User: A proline on a strand, amid leucines and isoleucines, marks a site on the bacterial UPF0235 protein A2V86_14375. How does this 88-residue minibinder meet it?

Target: MENIILKVYLQPRSSKNEIVGPYRDGIKVKVTAPPVDEKANEALIRFLSKELGIPPSQVEIIKGQRSREKTLSISGIKNLVDLPNSSKCLDFKGKIH

Starting binder: DSEEERKERTVFELLREMNELNNKMLNKLQELGETKKTQKLLGKVLYRLIKAEAILRAYKRGPDGSLKKMREWIEKGKELHKEILALQ

Computed backbone of the complex, before any changes:
């Protein structure tokens, strides 16, 4: 299995973008974007891909496009030797170095 | 070398240890497949991967207990790893 399936509980119209932490069977994420489906989804994808150090194209909402409870497919993360702890100074755009 | 340099080496080594542990957990969760339980644990592992450097560096700046807190945080990761392995 190359993709990670992750449940995200999205809270739009927040004061800042934030991965709040583990929540139920996934994670809770806050974004500043308004609760308009397209804008909130774009904000979530941009924010989460940045935090994981991968291109936005590797983060896909596969269920819940119009819901605050979303299911994401995230590719490429399980092979990342350079995940964020040592690599906030490294490029995580997929396997590009 | 100075005490600050020793602390920085310590943070680097602990961060590397924790990255290796978090990656092992992520790989195991992917092997186990998608269930409600594995998805909850995946959230915990991803949070640790994203926040590890910030947490360890905050602990480094504390008093002498900061090394203890850094080690405690790593021990919590080891407990999470055991929980994941118990799903096998």
């Amino acid at each position: 299995m190359e993709n990670i399936i992750l449940k995200v509980y999205l809270q739009p119209r927040s004061s800042k973008n934030e991965i709040v932490g583990p929540y139920r069977d996934g994670i809770k994420v806050k974004v500043t974007a308004p609760p308009v489906d397209e804008k909130a989804n774009e904000a979530l994808i941009r924010f989460l891909s940045k935090e994981l150090g991968i291109p936005p194209s590797q983060v896909e909402i596969i269920k819940g496009q119009r819901s605050r409870e979303k299911t994401l497919s995230i590719s490429g993360i399980k092979n990342l030797v350079d995940l964020p702890n040592s690599s906030k100074c490294l490029d995580f755009k997929g396997k590009i170095h | 070398d100075s005490e600050e340099e020793r602390k920085e080496r310590t943070v680097f080594e602990l961060l590397r240890e924790m990255n290796e542990l978090n990656n092992k957990m992520l790989n195991k969760l992917q092997e186990l497949g998608e269930t409600k339980k594995t998805q909850k644990l995946l959230g915990k592992v991803l949070y640790r991967l994203i926040k590890a450097e910030a947490i360890l560096r905050a602990y480094k700046r504390g008093p002498d207990g900061s090394l203890k807190k850094m080690r405690e945080w790593i021990e919590k990761g080891k407990e999470l790893h055991k929980e994941i392995l118990a799903l096998q």

Expert: That proline, target Pro22, lies against Lys44 and Tyr47 of binder helix 2. Along the same helix, Leu42, Leu46 and Ile50 cover nonpolar target residues, and Gln39 hydrogen-bonds to the backbone of target Ile5. All structures and binding effects here come from computation, not measurement. Each candidate is compared with the reference, the best design so far.

User: Is binding tighter, looser or the same with E8R+Y59F?

Expert: About the same, as predicted, so neither mutation stays. The binder shifts, but position 8 in its first helix and position 59 in its second have no lasting target contact before or after.

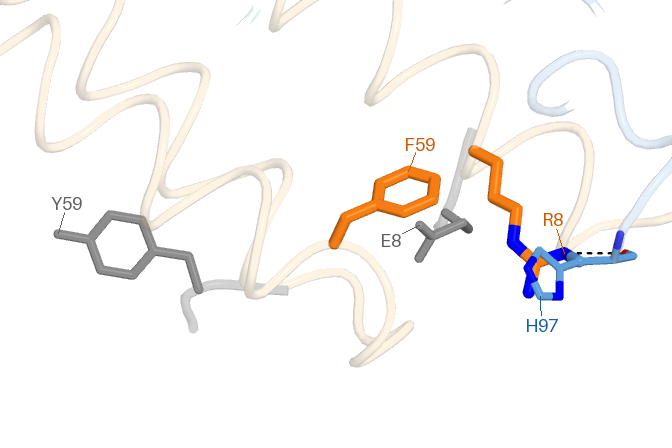
E8R+Y59F with target His97, showing old side chains in gray, new ones in orange and the target in blue. Dashes in these pictures mark polar contacts in a single prediction; the text follows the consensus of the predictions, so the two can differ.

User: Does I50V undermine what the reference does well?

Expert: No, predicted binding keeps pace, and the reference stands. Ile50 in binder helix 2 rests against target Ile19, Glu51 and Leu52. Valine is smaller but still branched and nonpolar, which may suffice, though this candidate's placement is uncertain.

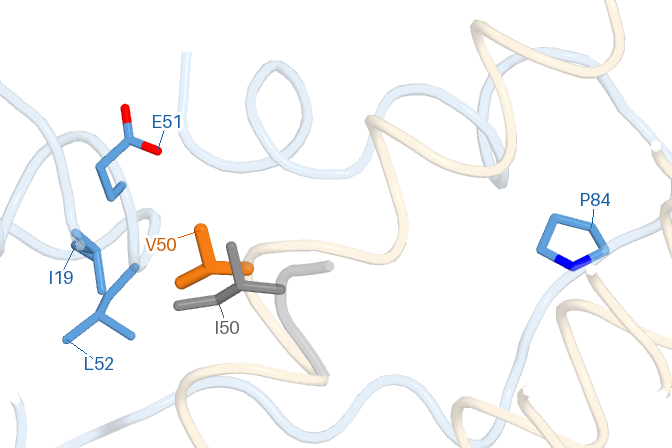
I50V with target Ile19, Glu51 and Leu52.

User: Does L67I+A86E reduce the binder's hold?

Expert: No, the modelled hold is about the same, and the pair is set aside. Neither helix 3 position engages the target before or after, although the binder moves and its Gln30 leaves target Ile4.

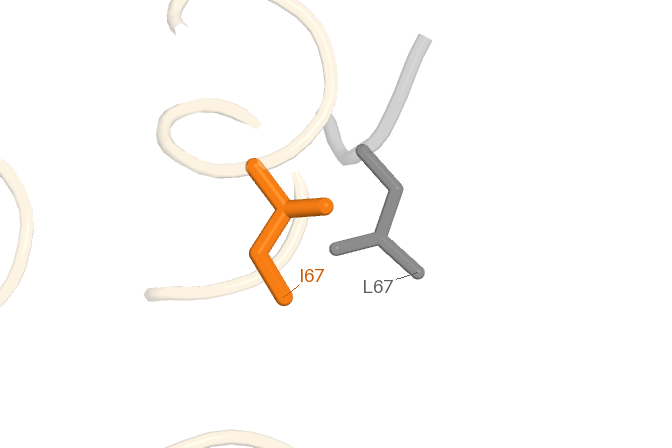
L67I, with the old binder laid onto the new pose and no target residue nearby.

User: I need a binder at least as good as the reference. Does N19Y+E34L clear that bar?

Expert: No, it is predicted to fall short. Binder Asn19 in helix 1 has no regular partner, while loop residue Glu34 touches target Ile5. Both replacements are more hydrophobic, but without a reliable placement the loss is unexplained.

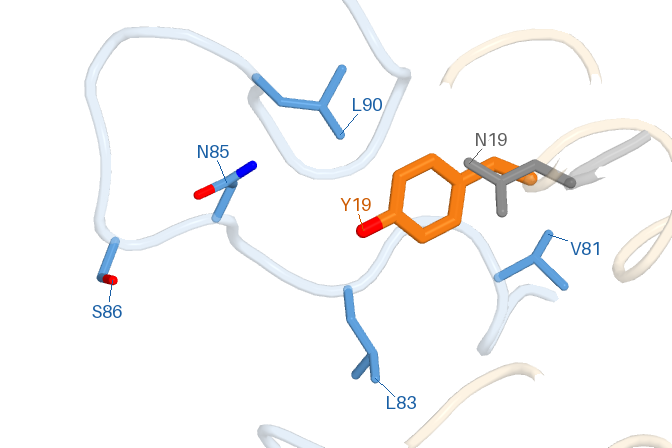
N19Y with target Val81, Leu83 and Ser86.

User: Does L49Q+I50R bring stronger binding?

Expert: No, predicted binding weakens. In binder helix 2, Leu49 has no stable contact, while Ile50 meets target Ile19, Glu51 and Leu52. Arginine may suit that largely nonpolar patch less than isoleucine or valine, but the new arrangement is uncertain and L49Q could contribute.

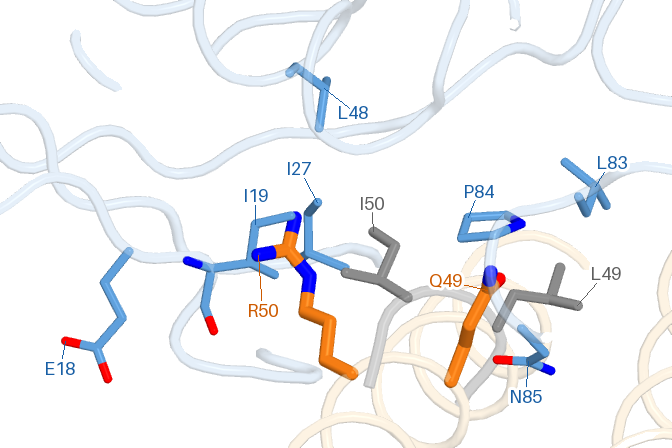
L49Q+I50R laid onto the earlier pose, with target Ile19, Ile27 and Leu83.

User: What is the verdict on Y59F+G65V: tighter, looser or the same?

Expert: Tighter by prediction, making this the reference. The binder shifts, and its Phe59 meets target Phe92, whereas the tyrosine had no steady partner. Loop position 65 stays out of contact. Binder Arg57 gains a salt bridge to target Glu51, although binder Glu8 nears the like-charged target Asp91 and binder Gln30 leaves target Ile4. The aromatic contact and salt bridge may help, but Y59F brought no gain alongside E8R, so it cannot take sole credit.

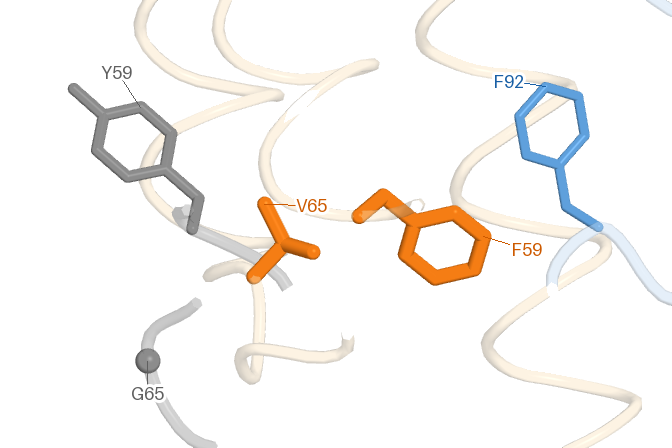
Y59F+G65V with target Phe92, the old binder laid onto the new pose.

User: Does L49R undermine the reference's strengths?

Expert: No, it is predicted to build on them and is carried forward. In the reference, binder Leu49 touches target Ile77. Arginine keeps that contact, lies along target Leu52 and Leu80, and hydrogen-bonds to the backbones of target Leu52, Ile77 and Asn79. Its hydrocarbon stem probably stands in for leucine while its charged tip satisfies backbone oxygens. Binder Asn27 also gains a hydrogen bond to target Lys78, and binder Glu53 reaches target Leu52.

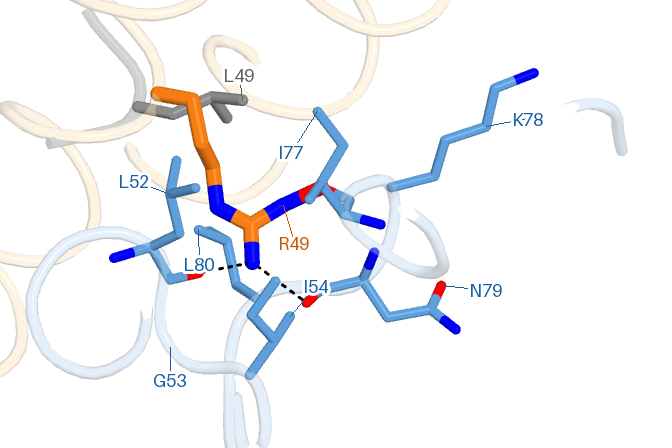
L49R with target Leu52, Ile77, Asn79 and Leu80.

User: Does L46Y+R57D loosen the hold?

Expert: Yes, the computed hold is greatly reduced. In binder helix 2, Leu46 covers target Ile4 and Leu6, while Arg57 bonds to the backbone of target Lys50 and pairs with Glu51. No dependable structure emerges, but tyrosine may crowd the nonpolar patch, and aspartate may repel the glutamate.

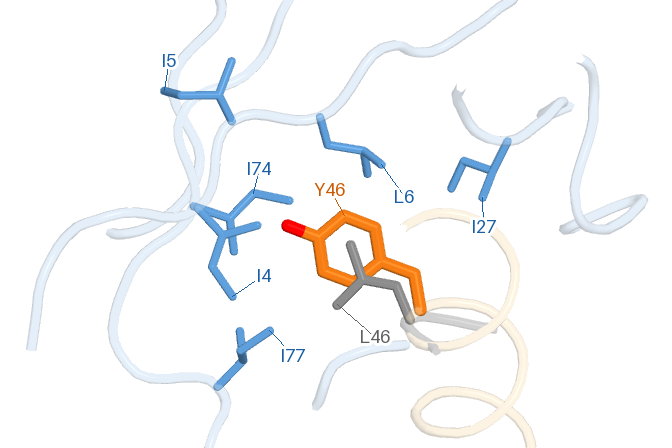
L46Y laid onto the earlier pose, with target Ile4, Leu6 and Ile77.

User: Is K44D+L46Y at least as good as the reference?

Expert: No, predicted binding falls far short, and the new contacts are unclear. Binder Lys44 leans on target Pro22, and aspartate lacks its long stem. A second large loss involving L46Y casts suspicion on a bulky polar ring beside target Ile4 and Leu6, without isolating it.

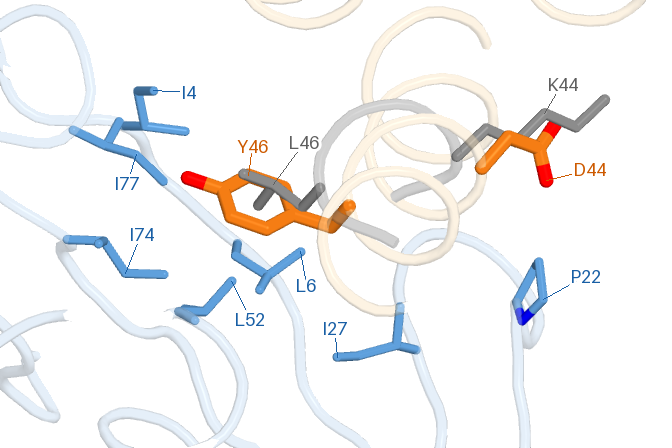
K44D+L46Y with target Ile4, Leu6 and Pro22.

User: Does F12M+G43L strengthen binding?

Expert: No, modelled binding weakens sharply. Phe12 in binder helix 1 contacts target Leu83, Pro84 and Phe92, while Gly43 in helix 2 grazes target Leu6, Pro22, Gly26 and Ile27. Leucine may not fit where glycine allows a close approach, though losing the ring could also matter. The candidate's position is too uncertain to tell.

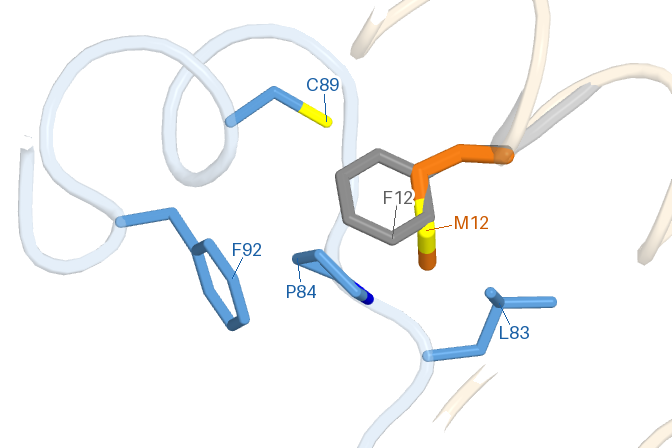
F12M laid onto the earlier pose, with target Leu83, Pro84 and Phe92.

User: Give a verdict on F12R+L42F: tighter, looser or the same?

Expert: Much looser, by prediction. Arginine replaces the binder ring lying against target Leu83, Pro84 and Phe92, and phenylalanine enlarges binder Leu42 beside target Ile4. Crowding at that strand is plausible, but there is no trustworthy arrangement to check, and the two effects are entangled.

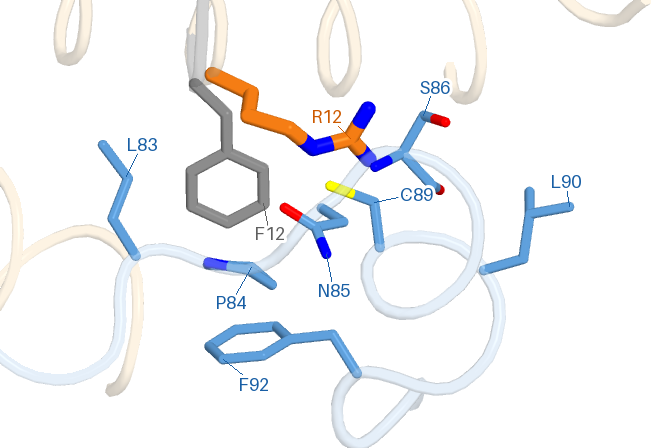
F12R laid onto the earlier pose, with target Pro84, Ser86 and Phe92.

User: Does L56F+R57D undermine what the reference does well?

Expert: Yes, severely, in the prediction. In binder helix 2, Leu56 brushes target Val81 and Leu83, and Arg57 holds target Glu51 and the Lys50 backbone. Neither replacement keeps a steady contact, and binder Leu15 also loses target Leu83. Both R57D candidates fare badly, suggesting that the charge reversal is costly, though it never appears alone.

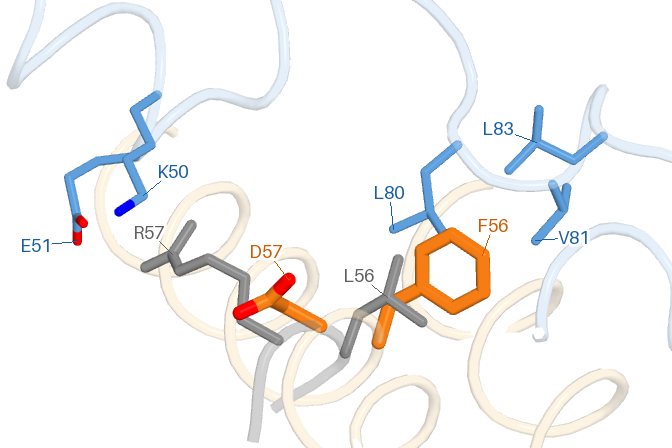
L56F+R57D with target Lys50, Glu51, Val81 and Leu83.

User: Does F12I+E53Y reduce the hold?

Expert: No, the expected hold is essentially unaffected, and the reference stays. Binder Ile12 only skims the patch that phenylalanine covers. In helix 2, Glu53 touches target Leu52 and Leu80 and bonds to the Val81 backbone, whereas tyrosine touches target Gly53 and Leu80 and bonds to Asp82. The exchanges may roughly cancel.

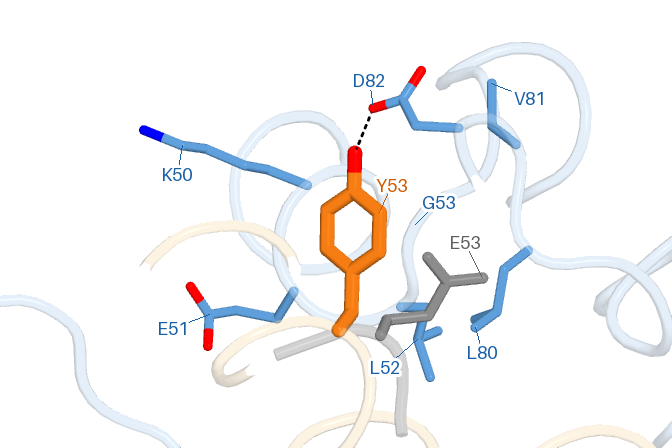
E53Y with target Gly53, Leu80 and Asp82.

User: Does Q39Y+R49D clear the bar set by the reference?

Expert: No, it is predicted to miss by a wide margin. Binder Gln39 bonds to the backbone of target Ile5 and touches Asp25, while binder Arg49 bonds to the target backbone at Leu52, Ile77 and Asn79. The new geometry is unresolved, but aspartate cannot donate arginine's hydrogen bonds, and tyrosine may not reproduce glutamine's.

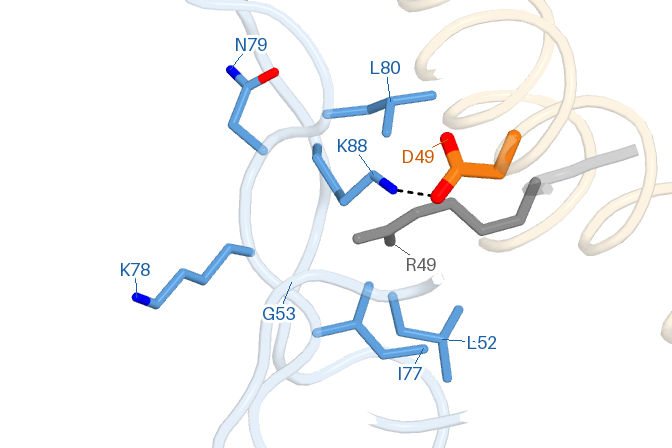
R49D with target Leu52, Ile77 and Asn79.

User: Does stronger binding result from Y47F+G62Y?

Expert: No, computed binding is far weaker, with no clear placement. Binder Tyr47 lies over target Ile19, Gly21 and Pro22, and phenylalanine preserves its ring, so those contacts do not explain the drop. The hydroxyl may matter, or the binder loop may need the flexibility of Gly62, which has no regular target contact.

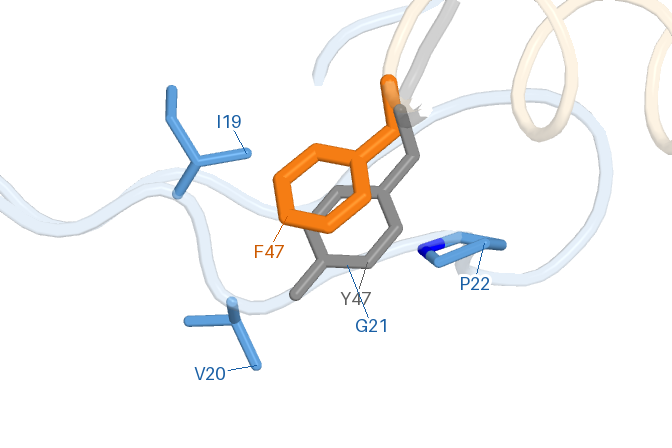
Y47F laid onto the earlier pose, with target Ile19, Gly21 and Pro22.

User: Is N27V+E53G tighter, looser or the same?

Expert: About the same in the model, so it is not kept. Position 27 in binder helix 1 loses its bond to target Lys78, and position 53 gives up target Leu52, Leu80 and Val81. Other helix 1 contacts disappear too, while binder Asn19 trades target Leu80 for Leu83. The lost contacts seem dispensable or compensated.

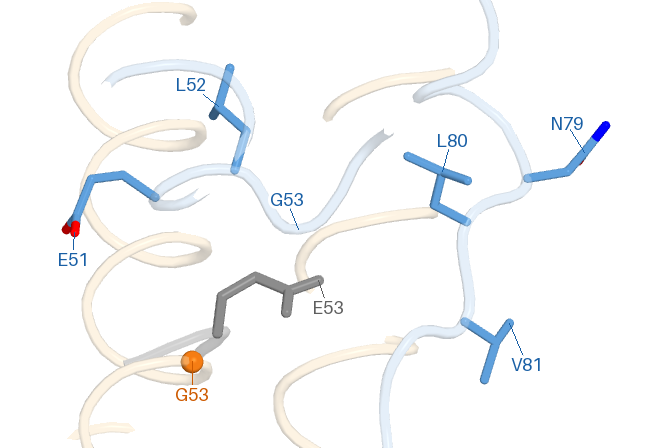
E53G with target Leu52, Leu80 and Val81.

User: Does E8R+K40I undermine the reference?

Expert: No, it improves predicted binding and becomes the reference. Binder Glu8 touches target Phe92, whereas arginine lies against target Lys93 despite their like charges. Position 40 in helix 2 only grazes target Arg24 and Asp25 either way, and binder Glu53 adds contact with target Gly53. These contacts do not readily explain the gain, and E8R gave none in its earlier pairing.

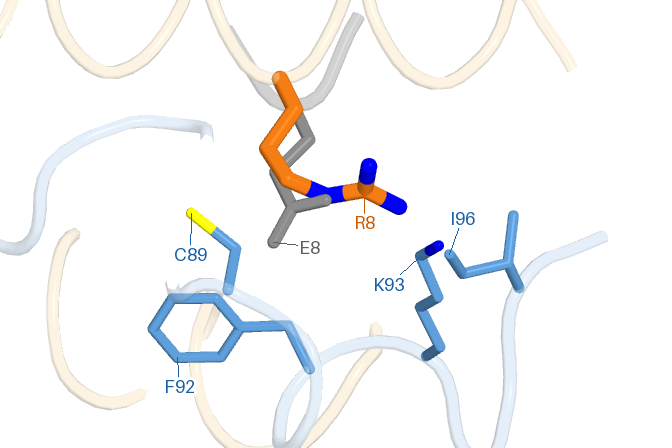
E8R with target Phe92 and Lys93.

User: Does F12R+L46I reduce the binder's hold?

Expert: No, the predicted hold becomes firmer, and both mutations stay. Binder position 12 trades packing against target Pro84 and Phe92 for contact and a hydrogen bond with Ser86. Binder Ile46 keeps leucine's nonpolar contact with target Leu6. Binder Asn19, Ile40 and Leu56 also settle against target Val81, Asp25 and Leu83, respectively. Neither mutation is isolated, but Arg12 is tolerated here, pointing to L42F or the different background for the earlier loss.

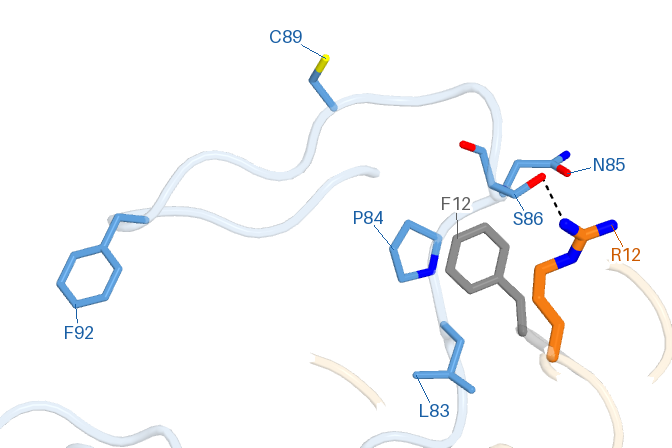
F12R with target Pro84, Ser86 and Phe92.

User: Which design is best overall?

Expert: The one carrying E8R+F12R+K40I+L46I+L49R+Y59F+G65V, which is predicted to bind far better than the start.

Its sequence: DSEEERKRRTVRELLREMNELNNKMLNKLQELGETKKTQILLGKVIYRRIKAEAILRAFKRGPDVSLKKMREWIEKGKELHKEILALQ

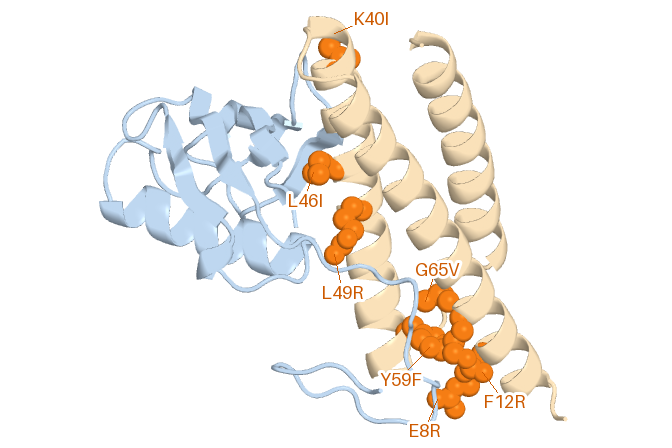
The whole final complex, with the target pale blue, the binder pale orange and side chains that differ from the start as orange spheres.

User: What does this target want from a binder?

Expert: The predictions favor a helix with a compact nonpolar face: binder Leu42 and Ile46 against target Ile4 and Leu6, binder Tyr47 and the Lys44 stem over target Pro22, and isoleucine or valine at binder position 50. Around that face, they favor long hydrogen-bonding side chains on the binder. Arg49, reaching the target backbone at Leu52, has the clearest support because it helps on its own. Gln39 at target Ile5, Arg57 at target Lys50 and Glu51, and Arg12 at target Ser86 rest on paired mutations. Binder positions 27 and 53 appear forgiving.

The predictions argue against extra bulk at binder positions 42, 43 and 46, aspartate at 44, 49 or 57, arginine at 50, and replacing Tyr47 and Gly62 together, though each warning comes from mutations made in pairs.